User: The target is the large ribosomal subunit protein uL23 from Gammaproteobacteria, possibly one domain of it.
Target sequence: MKTELYSIIKSPYLTEKVSSLMGESNQYAFKVDINATKLQVKKAIEGYFSVDVEDVNIIKVKGKTKRSRYRIRKKSDWKKAYVKLADGQSIEVTSE
Starting nanobody, the first template: EVQLVESGGGLVQAGGSLRLSCVASGITFSDHAQAWYRQPPGNERDWVATIIFRLTRLADSVKGRFTVSRDNAKNTLYLQMNSLEPEDTATYYCWDPERRIWGQGTLVTVSS

The predicted pose of the binder on its target:
């Protein structure tokens, strides 16, 4: 596994909607690094879980803008990635 | 100094269970990735399980028998091994891929 690939995935994005996608279309959602590309996300998930990723869709989410010390300081934007795995492959979600 | 220390290995009969622990010192575990690997006698290390956040995946050879979990408050990674088979005999290592740190290993021997 490549060490830099672990920095691409920030957290899972687990909502009721995402839970339905996992069961119906084998899709998983993640919060990813703002500079992440589709290829980087694909490689991270494949390397991490030994799966085949069929598709990645990335949505950029704007960070809040704040004024700080006579400057506008933009909070970090982030990206949400929807990742579809090949049929027959899955990642388990723990109850923890 | 950062260390990972495995424990819980030993001799167990086929069909038995063991719970391995990996305690971190010098760092605080986070929701980033940790993994279990094993090295059967005379062979290379094989991936066993990965946990990141609340997501896990296990190698096909142990799926349904092993479970990986983590308690960040205790800085401890766990591997619950059920229905053990002689083929599971190996030295088990925990791995932190971000820091590139291996533990020293704990030996599991499964007798028939």
């Amino acid at each position: 596994m490549k060490t830099e690939l672990y920095s691409i995935i920030k957290s899972p994005y687990l909502t009721e909607k995402v839970s339905s996608l996992m069961g119906e279309s084998n899709q998983y959602a993640f919060k990813v690094d703002i500079n992440a590309t589709k290829l980087q996300v694909k490689k991270a998930i494949e390397g991490y879980f030994s799966v085949d990723v069929e598709d990645v869709n990335i949505i950029k989410v704007k960070g809040k803008t704040k004024r700080s010390r006579y400057r506008i300081r933009k909070k970090s934007d982030w990206k949400k990635a929807y990742v579809k795995l090949a049929d027959g492959q899955s990642i388990e979600v723990t109850s923890e | 100094e950062v260390q990972l220390v495995e424990s819980g290995g030993g001799l167990v009969q086929a069909g038995g269970s063991l719970r391995l622990s990996c305690v971190a010192s010098g760092i605080t575990f986070s929701d980033h990735a940790q993994a279990w690997y094993r090295q059967p006698p005379g062979n290379e290390r094989d991936w066993v399980a990965t946990i990141i956040f609340r997501l896990t995946r296990l190698a096909d050879s142990v799926k349904g028998r092993f479970t990986v979990s983590r308690d960040n408050a205790k800085n401890t990674l766990y591997l619950q091994m059920n229905s053990l088979e002689p083929e599971d005999t190996a030295t088990y290592y925990c791995w932190d891929p971000e820091r590139r740190i291996w533990g020293q290993g704990t030996l599991v021997t499964v007798s028939s």
The structures and binding effects discussed here are all computed estimates, and only experiments could confirm them. Say what I52T does to the interaction with the target.

Reply: It is predicted to loosen the interaction, so the template keeps I52. Counting sequentially along the chain, I52 lies in CDR2, where its side chain rests on the target's Y48 and F49. With T52 the model no longer places the interface confidently. Threonine is smaller and more polar, which probably suits these aromatic neighbours less well.

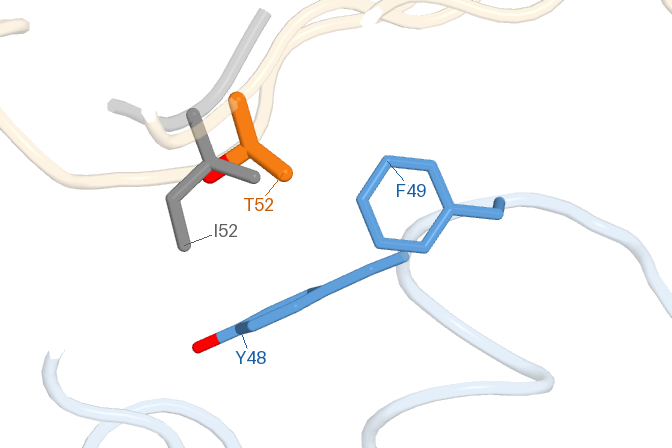
Close-up of I52T near the target's Y48 and F49, with the old side chain in gray, the new one in orange and target residues in blue. Each close-up shows one of several predicted models, with close polar atoms joined by dashes; a bond that most other predictions lack is treated as absent in the text.

User: What is the expected affinity change for the R57S variant?

Reply: A decrease, by prediction, and R57 stays. This CDR2 arginine hydrogen-bonds through its side chain to the backbone of the target's F49 and S90, and also lies against F49 and V51. The model finds no reliable placement for S57. Serine can still hydrogen-bond, but it is probably too short to replace arginine's long reach.

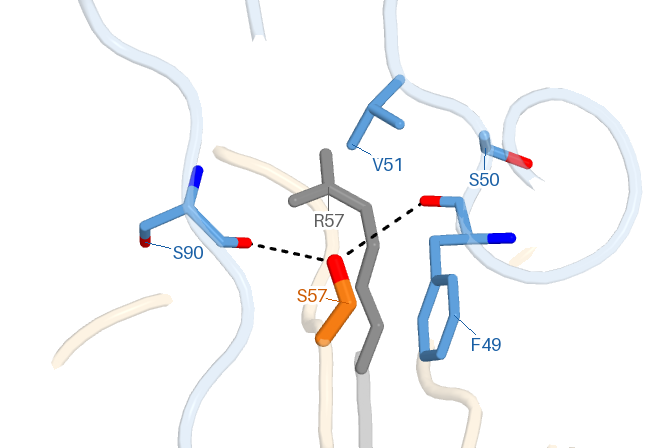
Close-up of R57S, with the target's F49, S50, V51 and S90.

User: Hypothetically, would T56I make this binder worse at binding the target, or better?

Reply: Neither, according to the prediction; it comes out about level, and the template keeps T56. This CDR2 residue pairs backbone to backbone with the target's E92, and its side chain touches T94. I56 keeps that pairing and the T94 contact, and gains contact with E92. The surviving backbone pairing may be why so little changes.

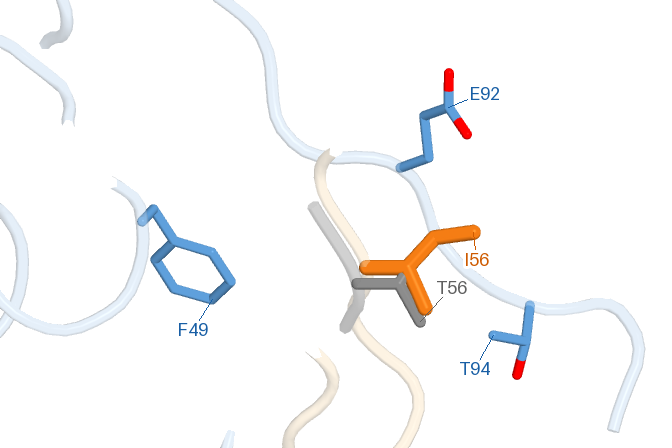
Close-up of T56I, with the target's F49, E92 and T94.

User: Should F53L go into the affinity-maturation round?

Reply: Optional; predicted binding seems about the same, and F53 is retained. In CDR2, F53 reaches the target's I9, K10, S11 and P12. L53 touches only P12, in a modelled pose that has itself shifted. Losing that much contact would normally look costly, so the contacts don't explain the even result.

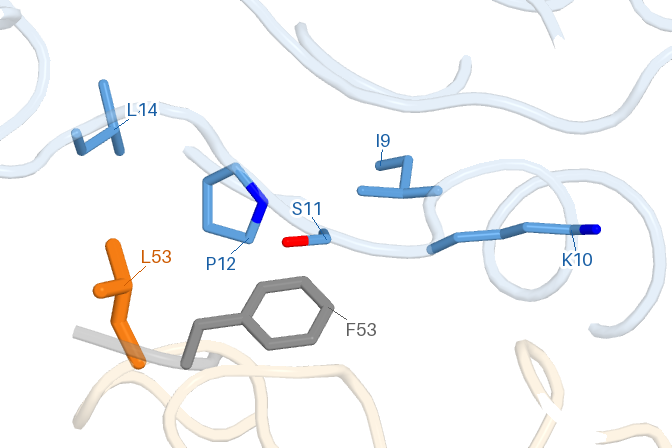
Close-up of F53L, with the target's I9, K10, S11, P12 and L14.

User: Say what A33K does to the interaction with the target.

Reply: The prediction is that it weakens it, so A33 remains in the template. A33 is a small CDR1 residue sitting against the target's Y48. Once it becomes lysine, the model has no dependable interface to show. A long, charged side chain is probably hard to fit where alanine sits so close to an aromatic ring.

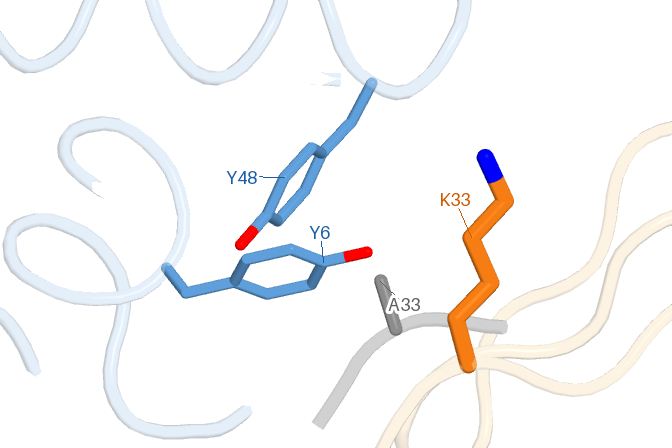
Close-up of A33K, with the target's Y6 and Y48.

User: What is the expected affinity change for the E98D variant?

Reply: An increase, by prediction, and D98 joins the template. E98, in CDR3, makes no steady contact with the target. D98 touches Y6 and Y48 and hydrogen-bonds to Y48. Both residues are acidic, so charge alone doesn't account for the gain; the shorter side chain may simply fit better here.

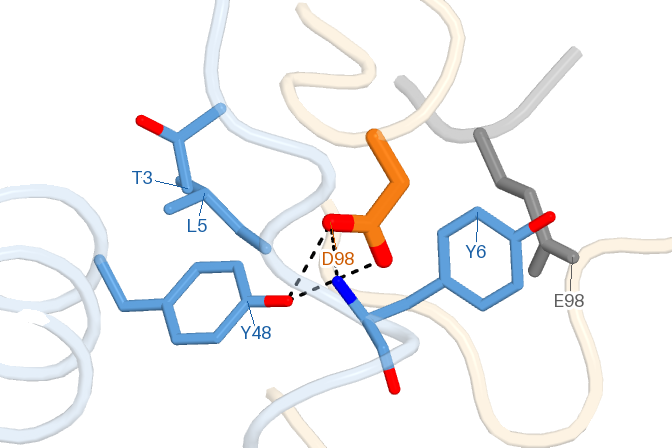
Close-up of E98D, with the target's T3, L5, Y6 and Y48.

User: With D98 now in the template, would T50V hypothetically make this binder better at binding the target, or worse?

Reply: Worse, the prediction says, so T50 stays. In the current model, this CDR2 threonine hydrogen-bonds through its side chain to the backbone of the target's Y48, and touches Y48 and F49. V50 keeps only the F49 contact, and the binder's W47 loses its own hold on F49. Valine is similar in size but cannot make the hydrogen bond, which probably contributes to the loss.

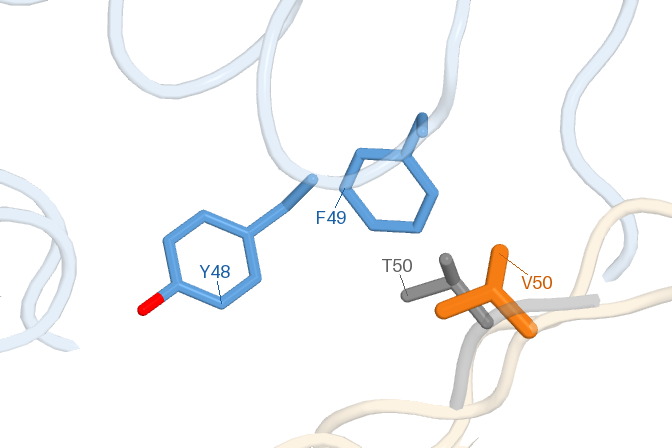
Close-up of T50V, with the target's Y48 and F49.

User: Should D98P go into the affinity-maturation round?

Reply: No; it seems to undermine binding, with a large predicted loss. D98 is kept. Its contacts with the target's Y6 and Y48, including the hydrogen bond to Y48, dwindle to a faint touch on Y6 with P98. Proline's side chain has no polar group to replace aspartate's, a likely part of the problem.

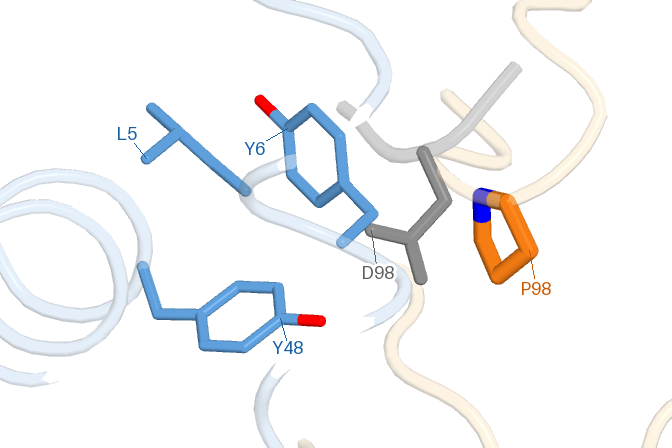
Close-up of D98P, with the target's L5, Y6 and Y48.

User: Say what A33W does to the interaction with the target.

Reply: It is predicted to loosen it severely, and A33 is kept. Alanine's modest contact with the target's Y48 gives way to a model with no trustworthy interface. Tryptophan could in principle stack on a tyrosine, but its bulk is probably too much for this spot. Lysine, also much larger than alanine, fared poorly here too.

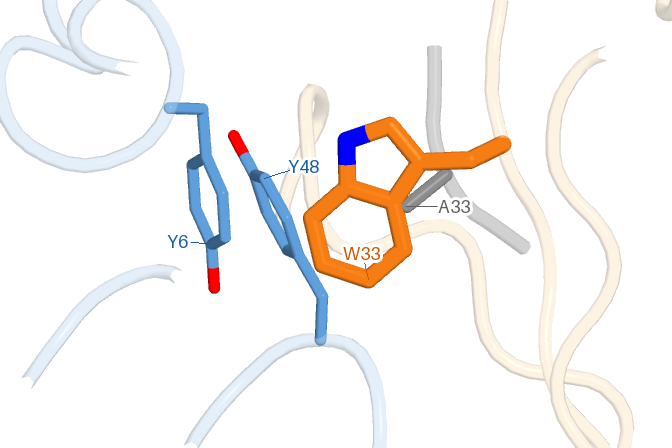
Close-up of A33W, with the target's Y6 and Y48.

User: What is the expected affinity change for the L55Y variant?

Reply: A decrease, by prediction; the template holds on to L55. This CDR2 leucine nestles among the target's P12, F30, F49, I91 and V93. Y55 touches F49, I91 and E92 and hydrogen-bonds through its side chain to the backbone of E92, but in a different pose. The new bond evidently doesn't compensate, perhaps because tyrosine is too large and polar for a greasy pocket.

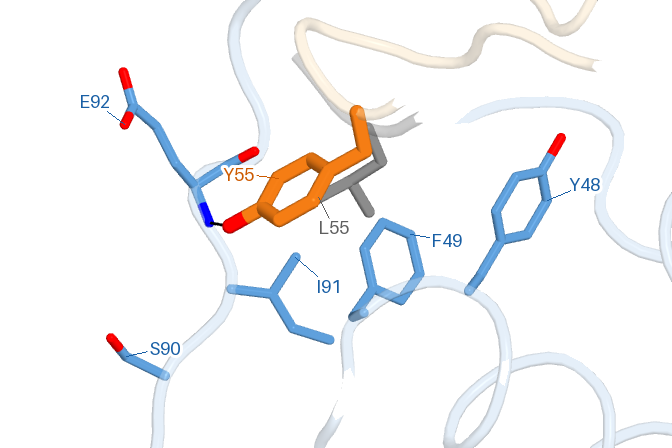
Close-up of L55Y, the old binder laid onto the new pose, with the target's Y48, F49, S90, I91 and E92.

User: Hypothetically, would D98I make this binder worse at binding the target, or better?

Reply: Worse, and by a wide margin in the prediction, so D98 stays in place. I98 still lies against the target's Y6, but contact with Y48 is gone, along with the hydrogen bond. Isoleucine offers greasy surface but no polar group, and that is probably a poor exchange beside this tyrosine.

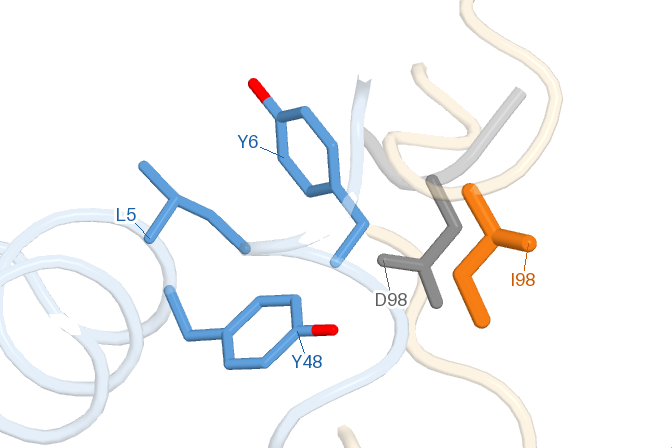
Close-up of D98I, with the target's L5, Y6 and Y48.

User: Should D98G go into the affinity-maturation round?

Reply: No; predicted binding suffers, and D98 is retained. G98 leaves just a marginal contact with the target's Y6 and none with Y48. Glycine has no side chain to do aspartate's work, which is likely the main reason for the loss.

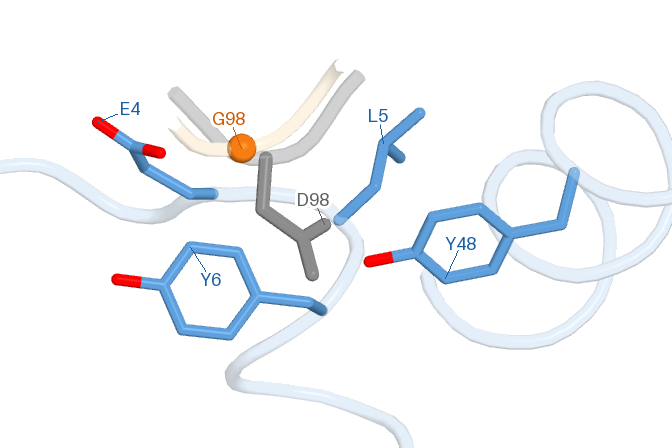
Close-up of D98G, with the target's E4, L5, Y6 and Y48.

User: Say what L55V does to the interaction with the target.

Reply: It weakens it, according to the prediction, and L55 remains. V55 gives up the greasy surroundings of P12, F30, F49, I91 and V93. In a changed pose, it touches the target's Y48 and F49 and hydrogen-bonds to Y48 through its own backbone. Valine is just as apolar as leucine but shorter, so it may not fill the same space.

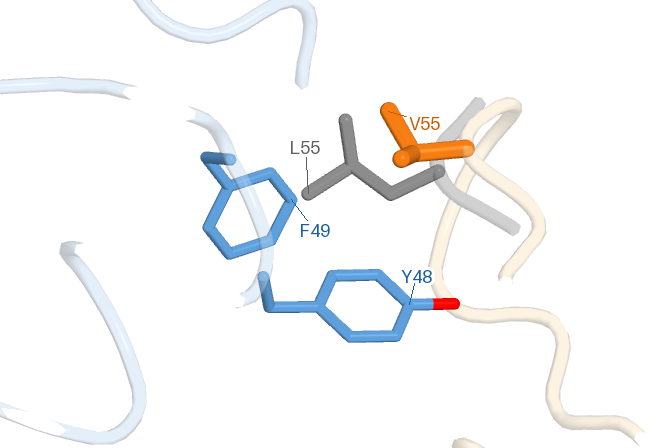
Close-up of L55V, the old binder laid onto the new pose, with the target's Y48 and F49.

User: What is the expected affinity change for the T56Y variant?

Reply: An increase, by prediction, so Y56 enters the template beside D98. The backbone pairing with the target's E92 is preserved, as is the T94 contact, while the side chain now also covers E92 and V93. Tyrosine's larger aromatic surface probably helps. Isoleucine at this position, which gained E92 but not V93, made no clear difference.

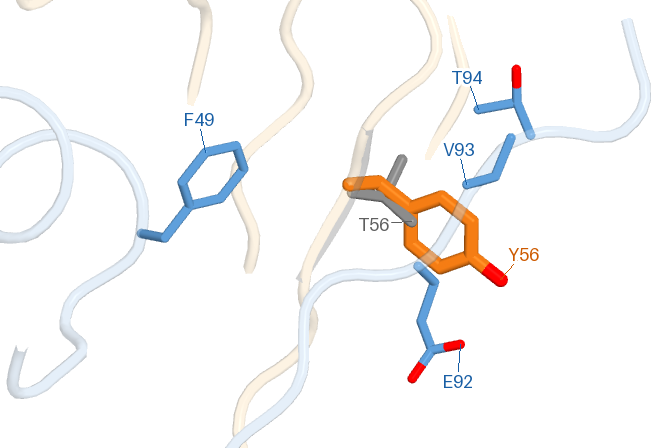
Close-up of T56Y, with the target's F49, E92, V93 and T94.

User: On the template with D98 and Y56, would T50F hypothetically make this binder better at binding the target, or worse?

Reply: Much worse, in the prediction; T50 is kept. Threonine's side-chain hydrogen bond to the backbone of the target's Y48, and its contacts with Y48 and F49, have no confident counterpart in the F50 model. Phenylalanine is far bulkier and cannot hydrogen-bond through its side chain, and either trait could hurt.

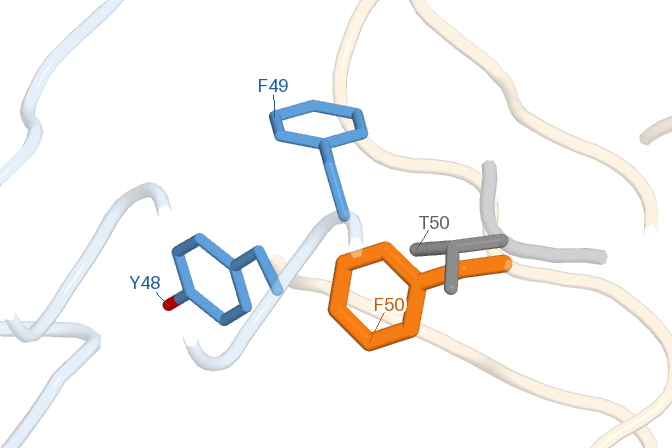
Close-up of T50F, with the target's Y48 and F49.

User: Should T50Y go into the affinity-maturation round?

Reply: No; it seems to undermine binding, with a large predicted drop, and the template keeps T50. Y50 again leaves the model without a convincing interface. Tyrosine does carry a hydroxyl, as threonine does, so having a polar group is not enough; size is the likelier obstacle.

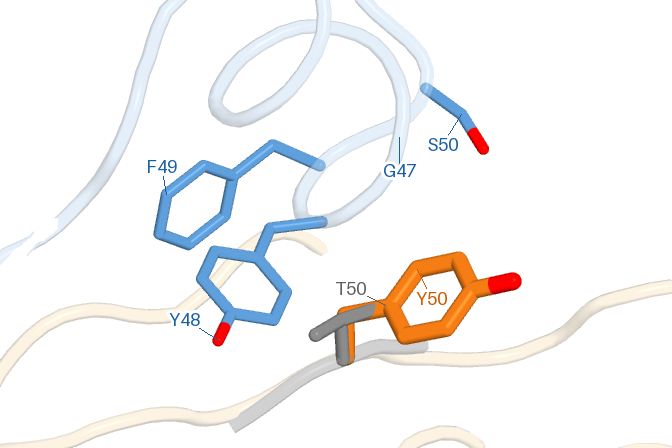
Close-up of T50Y, with the target's G47, Y48, F49 and S50.

User: Say what D98Q does to the interaction with the target.

Reply: It is predicted to loosen it, so D98 stays. Q98 touches the target's Y6 and hydrogen-bonds to it through its own backbone, but aspartate's contact and hydrogen bond with Y48 disappear. Glutamine is polar yet longer and uncharged, and seems a poor stand-in for the compact acid.

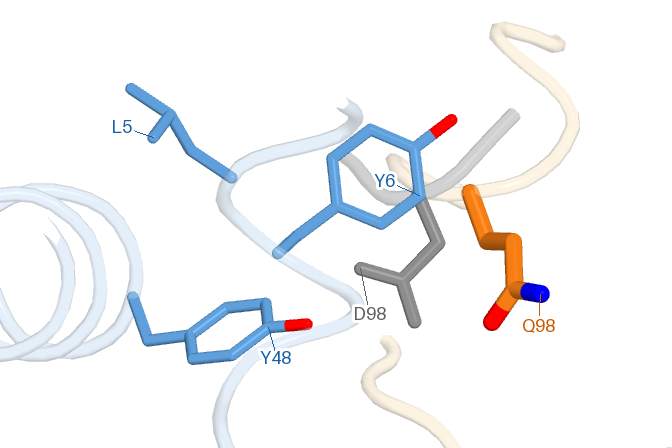
Close-up of D98Q, with the target's L5, Y6 and Y48.

User: What is the expected affinity change for the I52F variant?

Reply: A large increase, by prediction, and F52 joins the template. I52 touches the target's Y48 and F49; F52 keeps both and extends to I9, S11, P12 and F30. The neighbouring F53 gives up its contact with K10, a small cost by comparison. A broad aromatic side chain probably suits this largely apolar surface.

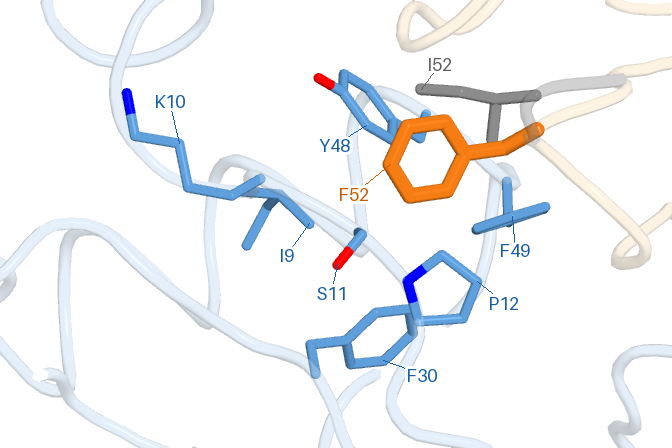
Close-up of I52F, with the target's I9, K10, S11, P12, F30, Y48 and F49.

User: Which design stands as the overall best?

Reply: The one combining E98D, T56Y and I52F, predicted to bind far better than the starting nanobody.
Final sequence: EVQLVESGGGLVQAGGSLRLSCVASGITFSDHAQAWYRQPPGNERDWVATIFFRLYRLADSVKGRFTVSRDNAKNTLYLQMNSLEPEDTATYYCWDPDRRIWGQGTLVTVSS

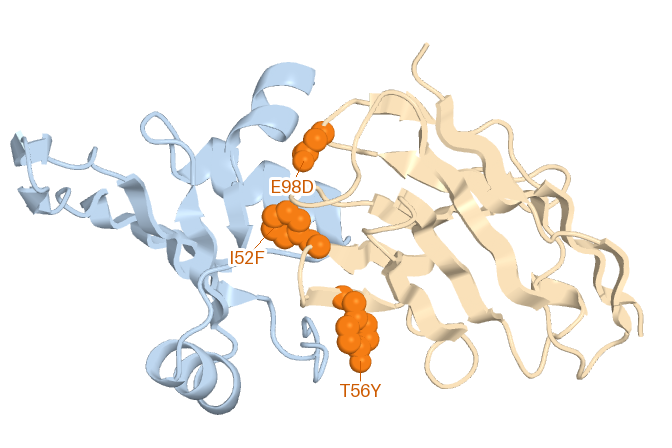
The whole final complex, with the target in pale blue, the binder in pale orange and the side chains that differ from the start as orange spheres.

User: So what does this target want from a binder?

Reply: The predictions favor a CDR2-led interface centred on the target's Y48 and F49. Position 52 wants a large apolar side chain, ideally aromatic: phenylalanine beats isoleucine, and threonine falls short. Position 55 wants leucine, since both shorter valine and larger, more polar tyrosine lose ground among P12, F30, F49 and I91.

Position 50 wants a small side chain that can hydrogen-bond to the backbone of Y48. Valine lacks the bond, and the bulky aromatics fail even when they carry a hydroxyl. Position 33, in CDR1, should stay small, as lysine and tryptophan both do badly against Y48.

At position 57, keep the arginine, which reaches the backbone around F49 and S90; serine is the only replacement tried. Position 56 pairs with E92 through its backbone, so its side chain has some freedom: threonine and isoleucine come out level, and tyrosine does better over E92, V93 and T94. Position 53 seems tolerant, at least of leucine, though that result came with a shifted pose and on the starting template only.

In CDR3, position 98 wants aspartate, compact and acidic, beside Y6 and Y48. Glutamate, glutamine, glycine, proline and isoleucine are all predicted to be poorer. Above all, avoid bulk at 33 and 50, polar replacements at 52 and 55, and the loss of the acid at 98. Each of these lessons rests on modelled binding, and experiments could still overturn it.